Mutating an antibody Fv against an acyl carrier protein

The starting design is an antibody Fv modelled against an acyl carrier protein from Aquibium sp. ELW1220. Every structure and binding outcome here comes from computational prediction, not from measurement.

Target sequence: MGIPADQARAIVVAAIHDVTGLPPLRIAPDRKLVEDLGLDPLDFLRVVQLVEEHADIRLDDTTVAGVVTVDDLARLLLSP

Starting design: VH: EVQLQQSGPELVKPGASVKISCKTSGYTYKDYLDYWVKQSLGKSLEWIGGNLNSNGFTTYKQFFKGKATLTVDKSSSTAYMELRSLTSEDSAVYYCARLVKDGKKLIDFWGQGTSVTVSS VL: DIVMTQSQKFMSTSVGDRVSVTCKSSQNVPGFLAWYQQKPGQSPKALIYSASNRASGVPDHFTGSGSGTDFTLTISNVQSADLAEYFCQQLYKINFTFGGGTKLEIK

Backbone model:
């Protein structure tokens, strides 16, 4: 069960903003979570947790381990 | 300052189980990641699994999913790792660790290690 | 699993030197790289997370660099206290594998 693409991106941007304090305009879809946005391992786990809570879903740990960009994480919310 | 105190050394027979404890004391961070690492003699470190305190989420290395069970008793600030069906391959030093954020920088705290020896 | 290779198992150096410990991953691990120090008889301690970010309290003579598959821990102005084994770890995909380690000896 997926959610609309605009909503998926908004959830991810909000989670990253909440965890990092980065302005939403700096959290573009092609930005790499670690290399561009500076997420550390604890940040990443908190972002995933917030995304799961807001989207009311559970993300598989092997699936989230391969995420690189903001858009990669948003795409996980679109998967049927 | 955070300190992690692990239970003492274990000498056990093949097929037995052990439960290693890791008690945390000192400053209490709201968010942290706890994890366990194995170090066999003459070998590198192996990540076993971890718990994120805020949601109790547990992730294991695939090999350890049937070997290790990670639990937490928040009332005593003690984490546990139970290792079952022990073989000589399980002989190692086992560490607990806690990763926290100190300002914008990460810092880790490690237990002293628990030696497990499985003698056949 | 992603294999992390530290091709230098042993390195020998002198106080004041500059040394580089290398780590190569079997596949791209975009910035998800940590470095640890383990001194003789002690538990490991993180030096670097996210390839280049020093952990709290780590002296600035430790520098992490690299991206993709090739990563380097540089120890400038080596001190006797830097006698240790150094490990890399990828934090990109479960299992979060470590390199085999590099033992630094001080002449």
């Amino acid at each position: 069960m997926g959610i609309p693409a605009d909503q998926a991106r908004a959830i991810v941007v909000a989670a990253i903003h909440d965890v990092t304090g980065l302005p939403p305009l700096r959290i573009a879809p092609d930005r790499k979570l670690v290399e561009d946005l500076g997420l550390d391992p604890l940040d990443f786990l908190r972002v995933v947790q917030l995304v799961e809570e807001h989207a009311d879903i559970r993300l598989d740990d092997t699936t989230v381990a391969g995420v690189v960009t903001v858009d990669d994480l948003a795409r996980l919310l679109l998967s049927p | 300052e955070v300190q992690l105190q692990q239970s003492g050394p274990e000498l056990v027979k093949p097929g037995a189980s052990v439960k290693i404890s890791c008690k945390t004391s000192g400053y209490t961070y709201k968010d942290y990641l706890d994890y366990w690492v194995k170090q066999s003699l003459g070998k590198s470190l192996e990540w076993i699994g971890g718990n994120l305190n805020s949601n109790g989420f547990t992730t294991y290395k695939q090999f350890f999913k049937g070997k290790a069970t990670l639990t937490v008793d928040k009332s005593s600030s003690t984490a546990y790792m139970e290792l079952r069906s022990l073989t000589s391959e399980d002989s190692a030093v086992y560490y607990c660790a806690r990763l926290v954020k100190d300002g914008k920088k990460l810092i880790d705290f490690w237990g002293q290690g628990t030696s497990v020896t499985v003698s056949s | 699993d992603i294999v992390m290779t530290q091709s230098q198992k042993f390195m020998s150096t002198s106080v004041g030197d500059r040394v580089s410990v290398t780590c190569k991953s079997s596949q791209n691990v975009p910035g998800f790289l940590a470095w640890y120090q383990q001194k003789p008889g002690q538990s490991p301690k993180a030096l670097i997370y996210s390839a280049s970010n020093r952990a709290s309290g780590v002296p600035d003579h430790f520098t992490g660099s690299g991206s993709g598959t090739d990563f380097t821990l540089t120890i400038s102005n080596v001190q006797s206290a830097d006698l240790a084994e150094y490990f890399c770890q990828q934090l990109y995909k479960i299992n979060f594998t470590f390199g085999g380690g590099t033992k630094l000896e001080i002449k």

The binder's heavy and light chain residues carry the prefixes H: and L:, while residues without a prefix belong to the target. Numbering is sequential along each chain and follows no antibody scheme.

The Fv sits mainly on the largely helical stretch from D40 to Q49. H:D31 in CDR-H1 forms a salt bridge with R46, and H:K101 in CDR-H3 pairs with D40 and D43. H:L33 and H:L52 rest against L45, while H:L106 covers D40, P41 and L42. H:S54 hydrogen bonds to Q49, with H:N55 alongside, and L:F32 lies against V34. Each round is compared with the baseline, the best design up to that point.

Round 1. H:L33I with H:L99F is predicted to be strongly deleterious. In the baseline, H:L33 meets L45, and H:L99 in CDR-H3 only grazes P41 and L42. The variant cannot be placed reliably on the target, so its contacts offer no explanation. The starting design remains the baseline.

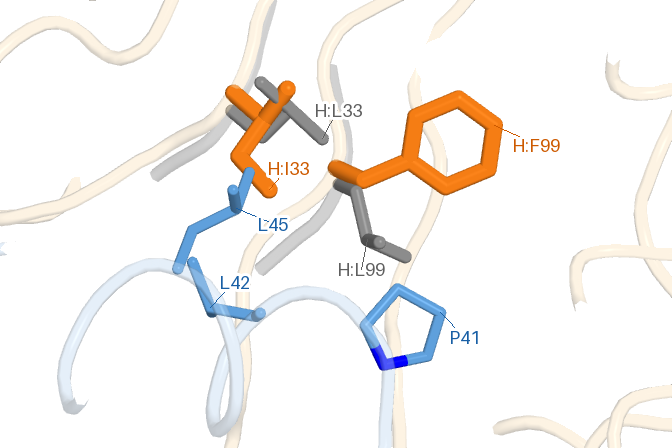
H:L33I and H:L99F near P41, L42 and L45, with old side chains gray, new ones orange and target residues blue. Each close-up shows one of several predicted models, with close polar atoms joined by dashes; the text counts only contacts that most of the models share.

Round 2. L:F32H with L:K93R is computed to be favorable. In CDR-L1, the histidine trades contact with V34 for packing on D40 and P41 and a hydrogen bond to the L39 backbone. In CDR-L3, where lysine only brushes A65 and G66, arginine hydrogen bonds to the A65 backbone. Its broad guanidinium group suits exposed carbonyls, though either mutation could account for the gain. Both enter the baseline.

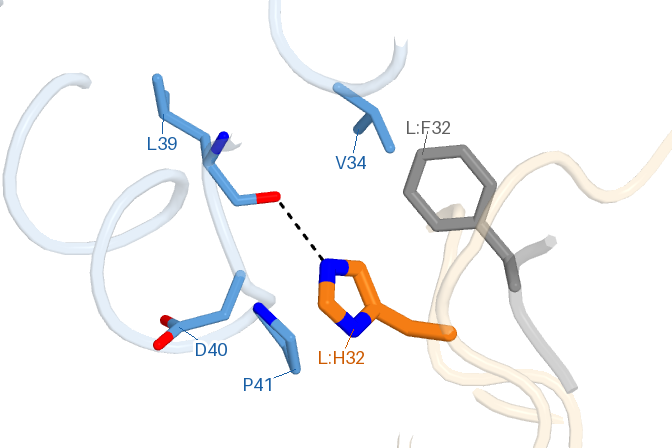
L:F32H beside V34, L39, D40 and P41, with the old binder overlaid on the new pose.

Round 3. Together, H:L99F, H:D108T and L:L91V are predicted to be beneficial. H:F99 keeps the leucine's contact with L42 and extends to P41, plausibly covering this nonpolar patch more fully. L:V91 touches P41 as leucine does, and H:108 has no lasting target contact before or after. All three are carried forward. Since phenylalanine is accommodated here, suspicion for round 1 shifts toward H:L33I, although the backgrounds differ.

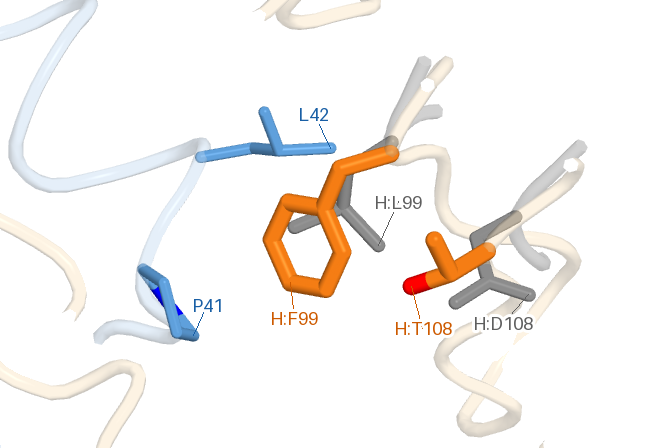
H:L99F and H:D108T, shown with P41 and L42.

Round 4. H:F57I and L:R93K are computed to be highly unfavorable. In CDR-H2, the ring's packing on V48 and Q49 gives way to glancing contact with Q49 and R58. Baseline L:R93 now lies against F44 and A65 and hydrogen bonds to the V67 backbone. Lysine keeps these contacts and adds backbone bonds to V64 and A65, so the contacts explain the large loss poorly. Neither mutation is kept.

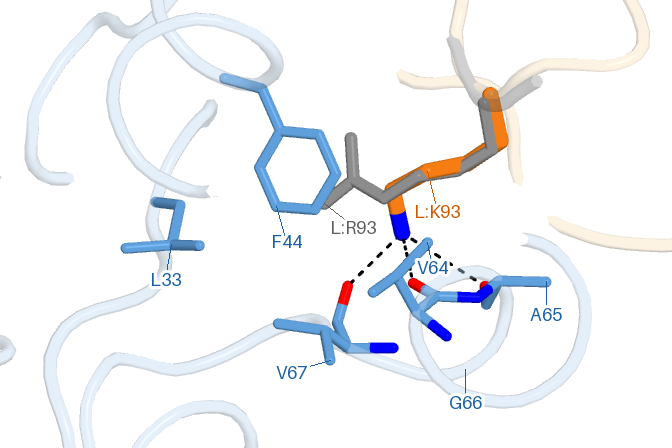
L:R93K among F44, V64, A65 and V67.

Round 5. The combination of H:L52W, H:F57E and L:Y92V is predicted to be severely deleterious. Tryptophan adds L42 to the leucine's contacts with L45, R46 and Q49, but H:E57 leaves V48 and Q49, and L:92 moves from V34 to A65. The whole pose shifts, perhaps to fit the bulky indole, separating H:L33 from L45 and bringing L:D1 near the like-charged D61. The baseline stands.

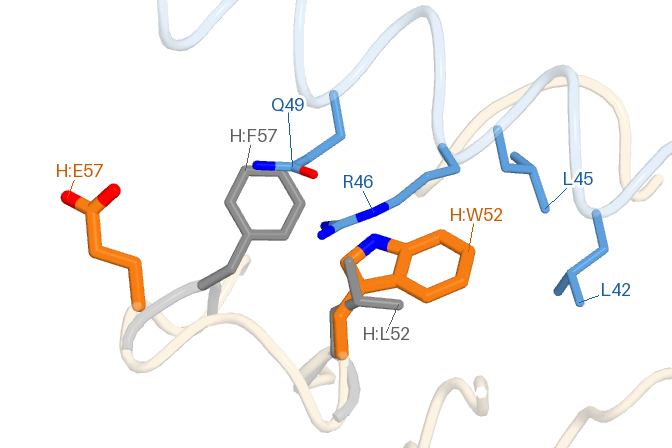
H:L52W and H:F57E with L42, L45, R46 and Q49, the old binder overlaid on the new pose.

Round 6. Two reversions, H:F99L and L:R93K, are computed to be unfavorable. Leucine holds L42 but loses P41, and lysine makes no stable target contact. New salt bridges from H:K65 to D60 and D61 apparently fail to compensate, and both reversions are dropped.

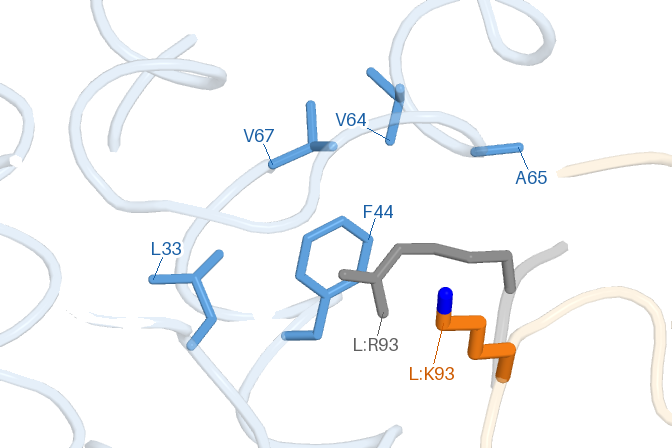
L:R93K, shown with L33, F44, A65 and V67.

Round 7. H:D31N, H:N55Q and L:R93N are predicted to be strongly deleterious. H:Q55 turns a faint contact with Q49 into a hydrogen bond. However, neutral H:N31 loses the salt bridge to R46, and L:N93 seems too short to reach F44, A65 and V67. The baseline is unchanged.

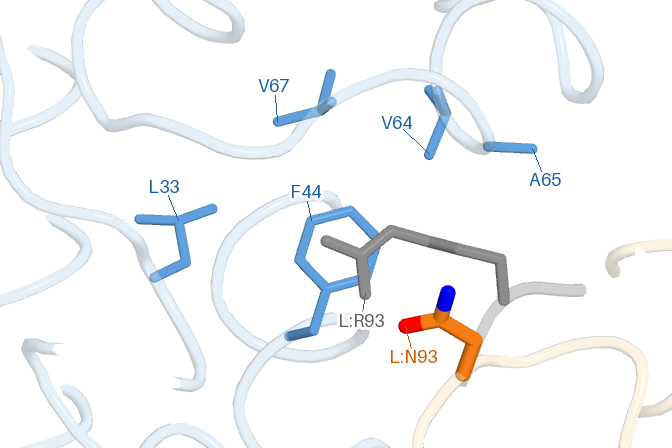
L:R93N with F44, V64, A65 and V67.

Round 8. Pairing H:D31N with L:R93K is computed to be very unfavorable. The R46 salt bridge disappears again, while lysine bonds to the A65 and V67 backbone without the arginine's packing on F44. The two asparagine variants suggest that charge at H:31 matters, but both also alter L:93. The pair is discarded.

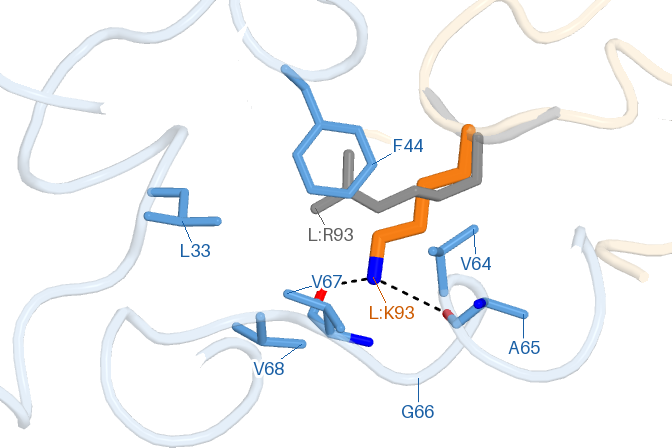
L:R93K beside F44 and the stretch from V64 to V68.

Round 9. H:F57S, H:L106I and L:R93F are predicted to be severely deleterious. The original side chains contact V48 and Q49, P41, and the F44, A65 and V67 site, respectively. A phenyl ring cannot donate the arginine's hydrogen bond, but with no dependable pose the cause stays open. None is retained.

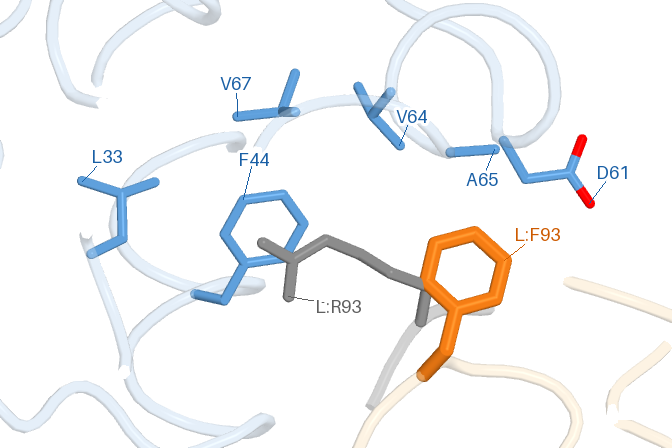
L:R93F with F44, D61, A65 and V67.

Round 10. H:K101R, L:Y92R and L:I94T are together computed to be highly unfavorable. They alter the lysine that pairs with D40 and D43 and put more polar groups where L:Y92 meets V34 and L:I94 meets L45. Those nonpolar partners may be poorly served, though the variant's placement is too uncertain to tell. The baseline holds.

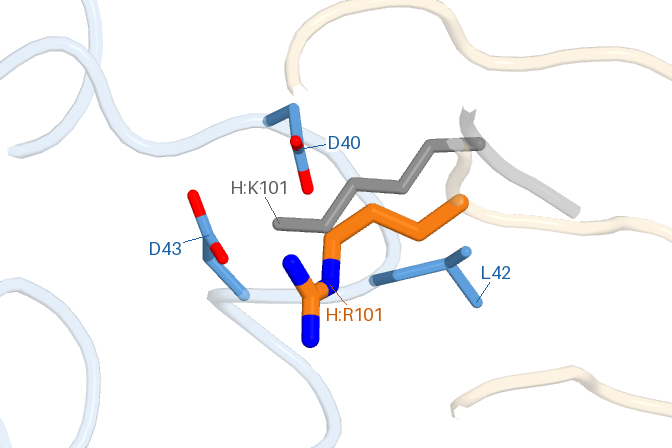
H:K101R near D40, L42 and D43, with the variant overlaid on the earlier pose.

Round 11. H:L52T with H:N55I, both in CDR-H2, is predicted to be strongly deleterious. Leucine spans L45, R46 and Q49, whereas the shorter threonine reaches only L45. H:55 merely skims Q49 either way, so lost coverage at H:52 is the likelier cause. Both mutations are set aside.

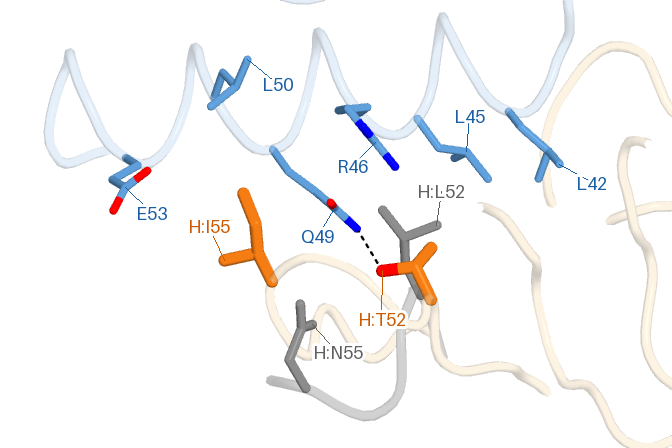
H:L52T and H:N55I alongside L42, L45, R46 and Q49.

Round 12. H:F57Y and L:R93K are computed to be unfavorable. Tyrosine keeps Q49 but loses V48, and lysine only grazes V67 and V68. L:H32 also comes away from V34 and P41, suggesting a looser fit of the light chain. The baseline does not change.

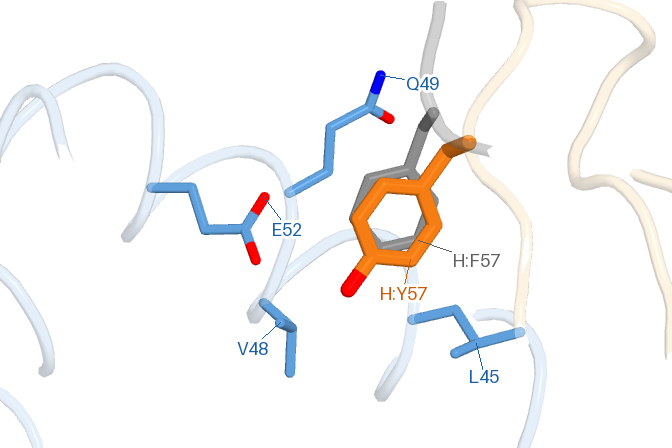
H:F57Y with L45, V48, Q49 and E52.

Round 13. The set H:F99I, L:N28E and L:P30Y is predicted to be deleterious. L:Y30 gains a hydrogen bond to E35 but lacks the proline's contact with V34, and L:E28 loses a marginal contact with E35, possibly through charge repulsion. H:I99 scarcely reaches L42, giving up the ring's cover of P41 and L42. None is carried forward.

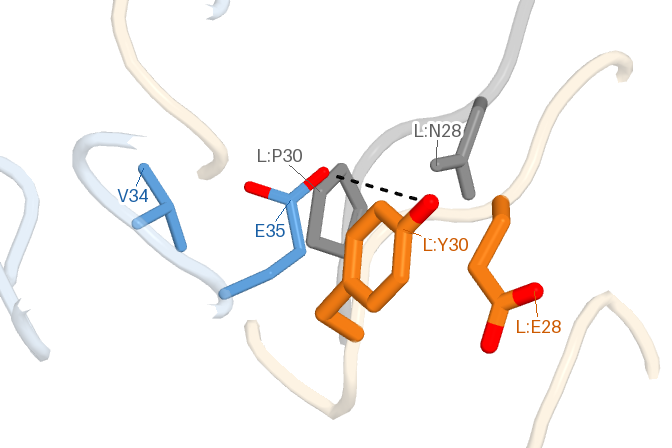
L:P30Y and L:N28E near V34 and E35.

Round 14. H:L33Q with L:R93Y is computed to be very unfavorable. A polar amide replaces the leucine against L45, and a rigid ring replaces the arginine that reaches the V67 backbone. Either could disturb the fit, but no trustworthy pose shows how. Both are dropped.

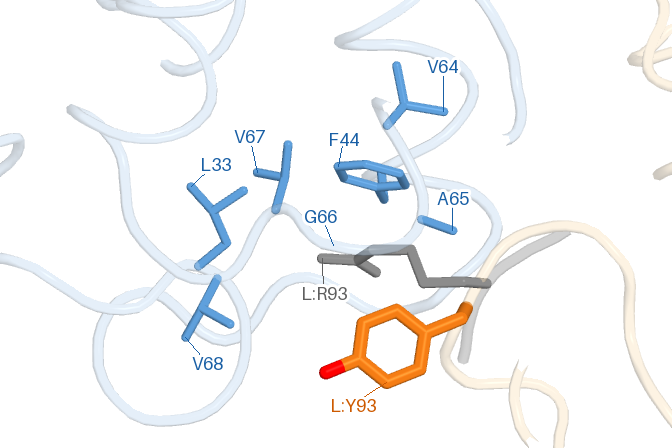
L:R93Y with F44, A65, V67 and V68.

Round 15. Three CDR-L3 mutations, L:V91N, L:R93S and L:F96Y, are predicted to be severely deleterious. They add polarity near P41, which L:V91 contacts and L:F96 brushes, and remove the long side chain that reaches F44 and V67. The model finds no convincing placement, leaving the new contacts unknown. The baseline stays.

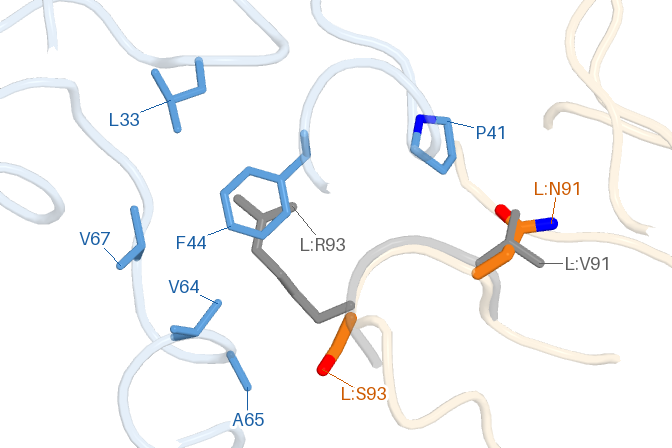
L:R93S and L:V91N near P41, F44, A65 and V67, with the variant overlaid on the earlier pose.

Round 16. H:F57V with L:H32F is computed to be favorable. Phenylalanine covers V34, D40 and P41 just as histidine does, and may better suit the nonpolar valine and proline. H:V57 gives up packing on V48 and Q49 for light contact with Q49 and R58, while H:N55 gains a hydrogen bond to Q49. H:F99 and L:V91 both lose P41, so the contacts only partly explain the gain. Both mutations join the baseline.

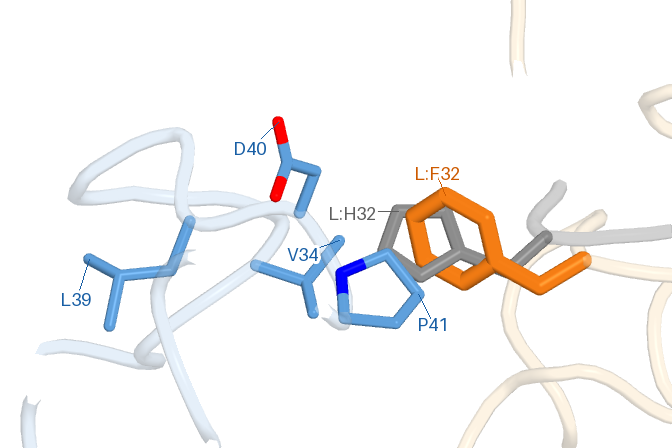
L:H32F beside V34, L39, D40 and P41.

Round 17. H:V57F and L:R93M are predicted to be strongly deleterious. The restored ring only brushes L45, V48 and E52, making it as marginal as the valine. Methionine is long but has no side-chain donor, and it loses both the V67 hydrogen bond and the packing on F44 and A65. That is the more plausible cause, and neither mutation is kept.

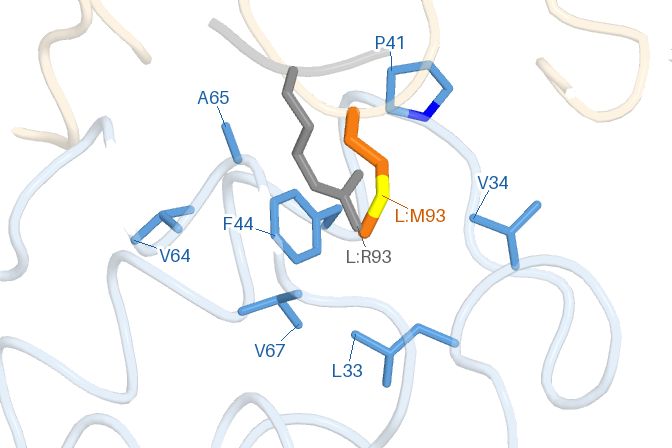
L:R93M among L33, F44, A65 and V67.

Round 18. H:T59S with H:V100H is predicted to be roughly neutral. Before and after, H:59 only skims R58 and D61, and H:100 only skims L42, which may explain their tolerance. The baseline is retained.

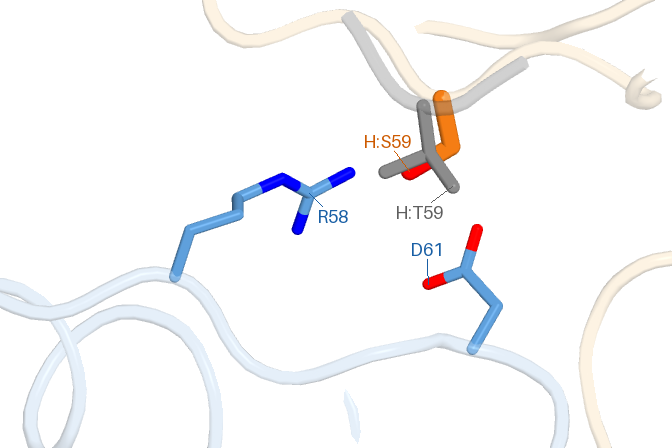
H:T59S near R58 and D61.

The best design is the one from round 16. It carries H:F57V, H:L99F, H:D108T, L:L91V and L:K93R, with L:32 back at phenylalanine. Its interface is modelled with confidence, and its binding is computed to be far more favorable than that of the start.

Final design: VH: EVQLQQSGPELVKPGASVKISCKTSGYTYKDYLDYWVKQSLGKSLEWIGGNLNSNGVTTYKQFFKGKATLTVDKSSSTAYMELRSLTSEDSAVYYCARFVKDGKKLITFWGQGTSVTVSS VL: DIVMTQSQKFMSTSVGDRVSVTCKSSQNVPGFLAWYQQKPGQSPKALIYSASNRASGVPDHFTGSGSGTDFTLTISNVQSADLAEYFCQQVYRINFTFGGGTKLEIK

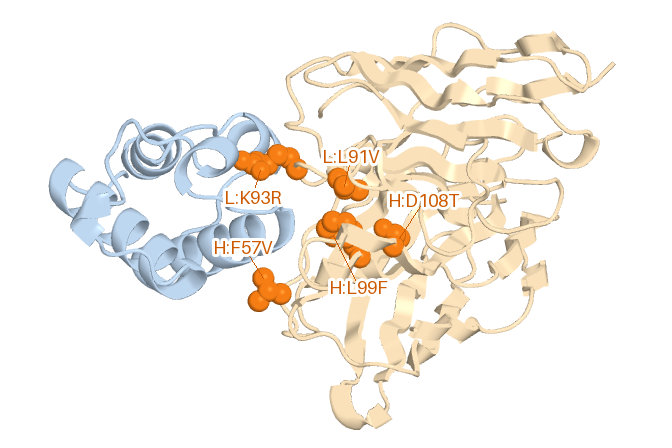
The final complex, with the target pale blue, the binder pale orange and side chains that differ from the start as orange spheres.

Against this target, the predictions favor nonpolar cover of the helix, flanked by matched charges. H:L33, H:L52 and L:I94 cover L45, H:F99 covers L42, and H:L106 and L:F32 cover P41, with the latter also reaching V34. An acid at H:31 pairs with R46, a lysine at H:101 with D40 and D43, and an amide at H:55 bonds to Q49. Arginine is favored at L:93, where it can both pack on F44 and A65 and bond to the V67 backbone. Every variant that replaces it fares worse, even with lysine, although each also carries other mutations.

The predictions leave room for a small side chain at H:57 and for some variation at H:59 and H:100. They argue against neutralizing H:31, replacing the leucines at H:33 and H:52, or removing the ring at H:99, with the caution that all these preferences are inferred from mutations made in combination.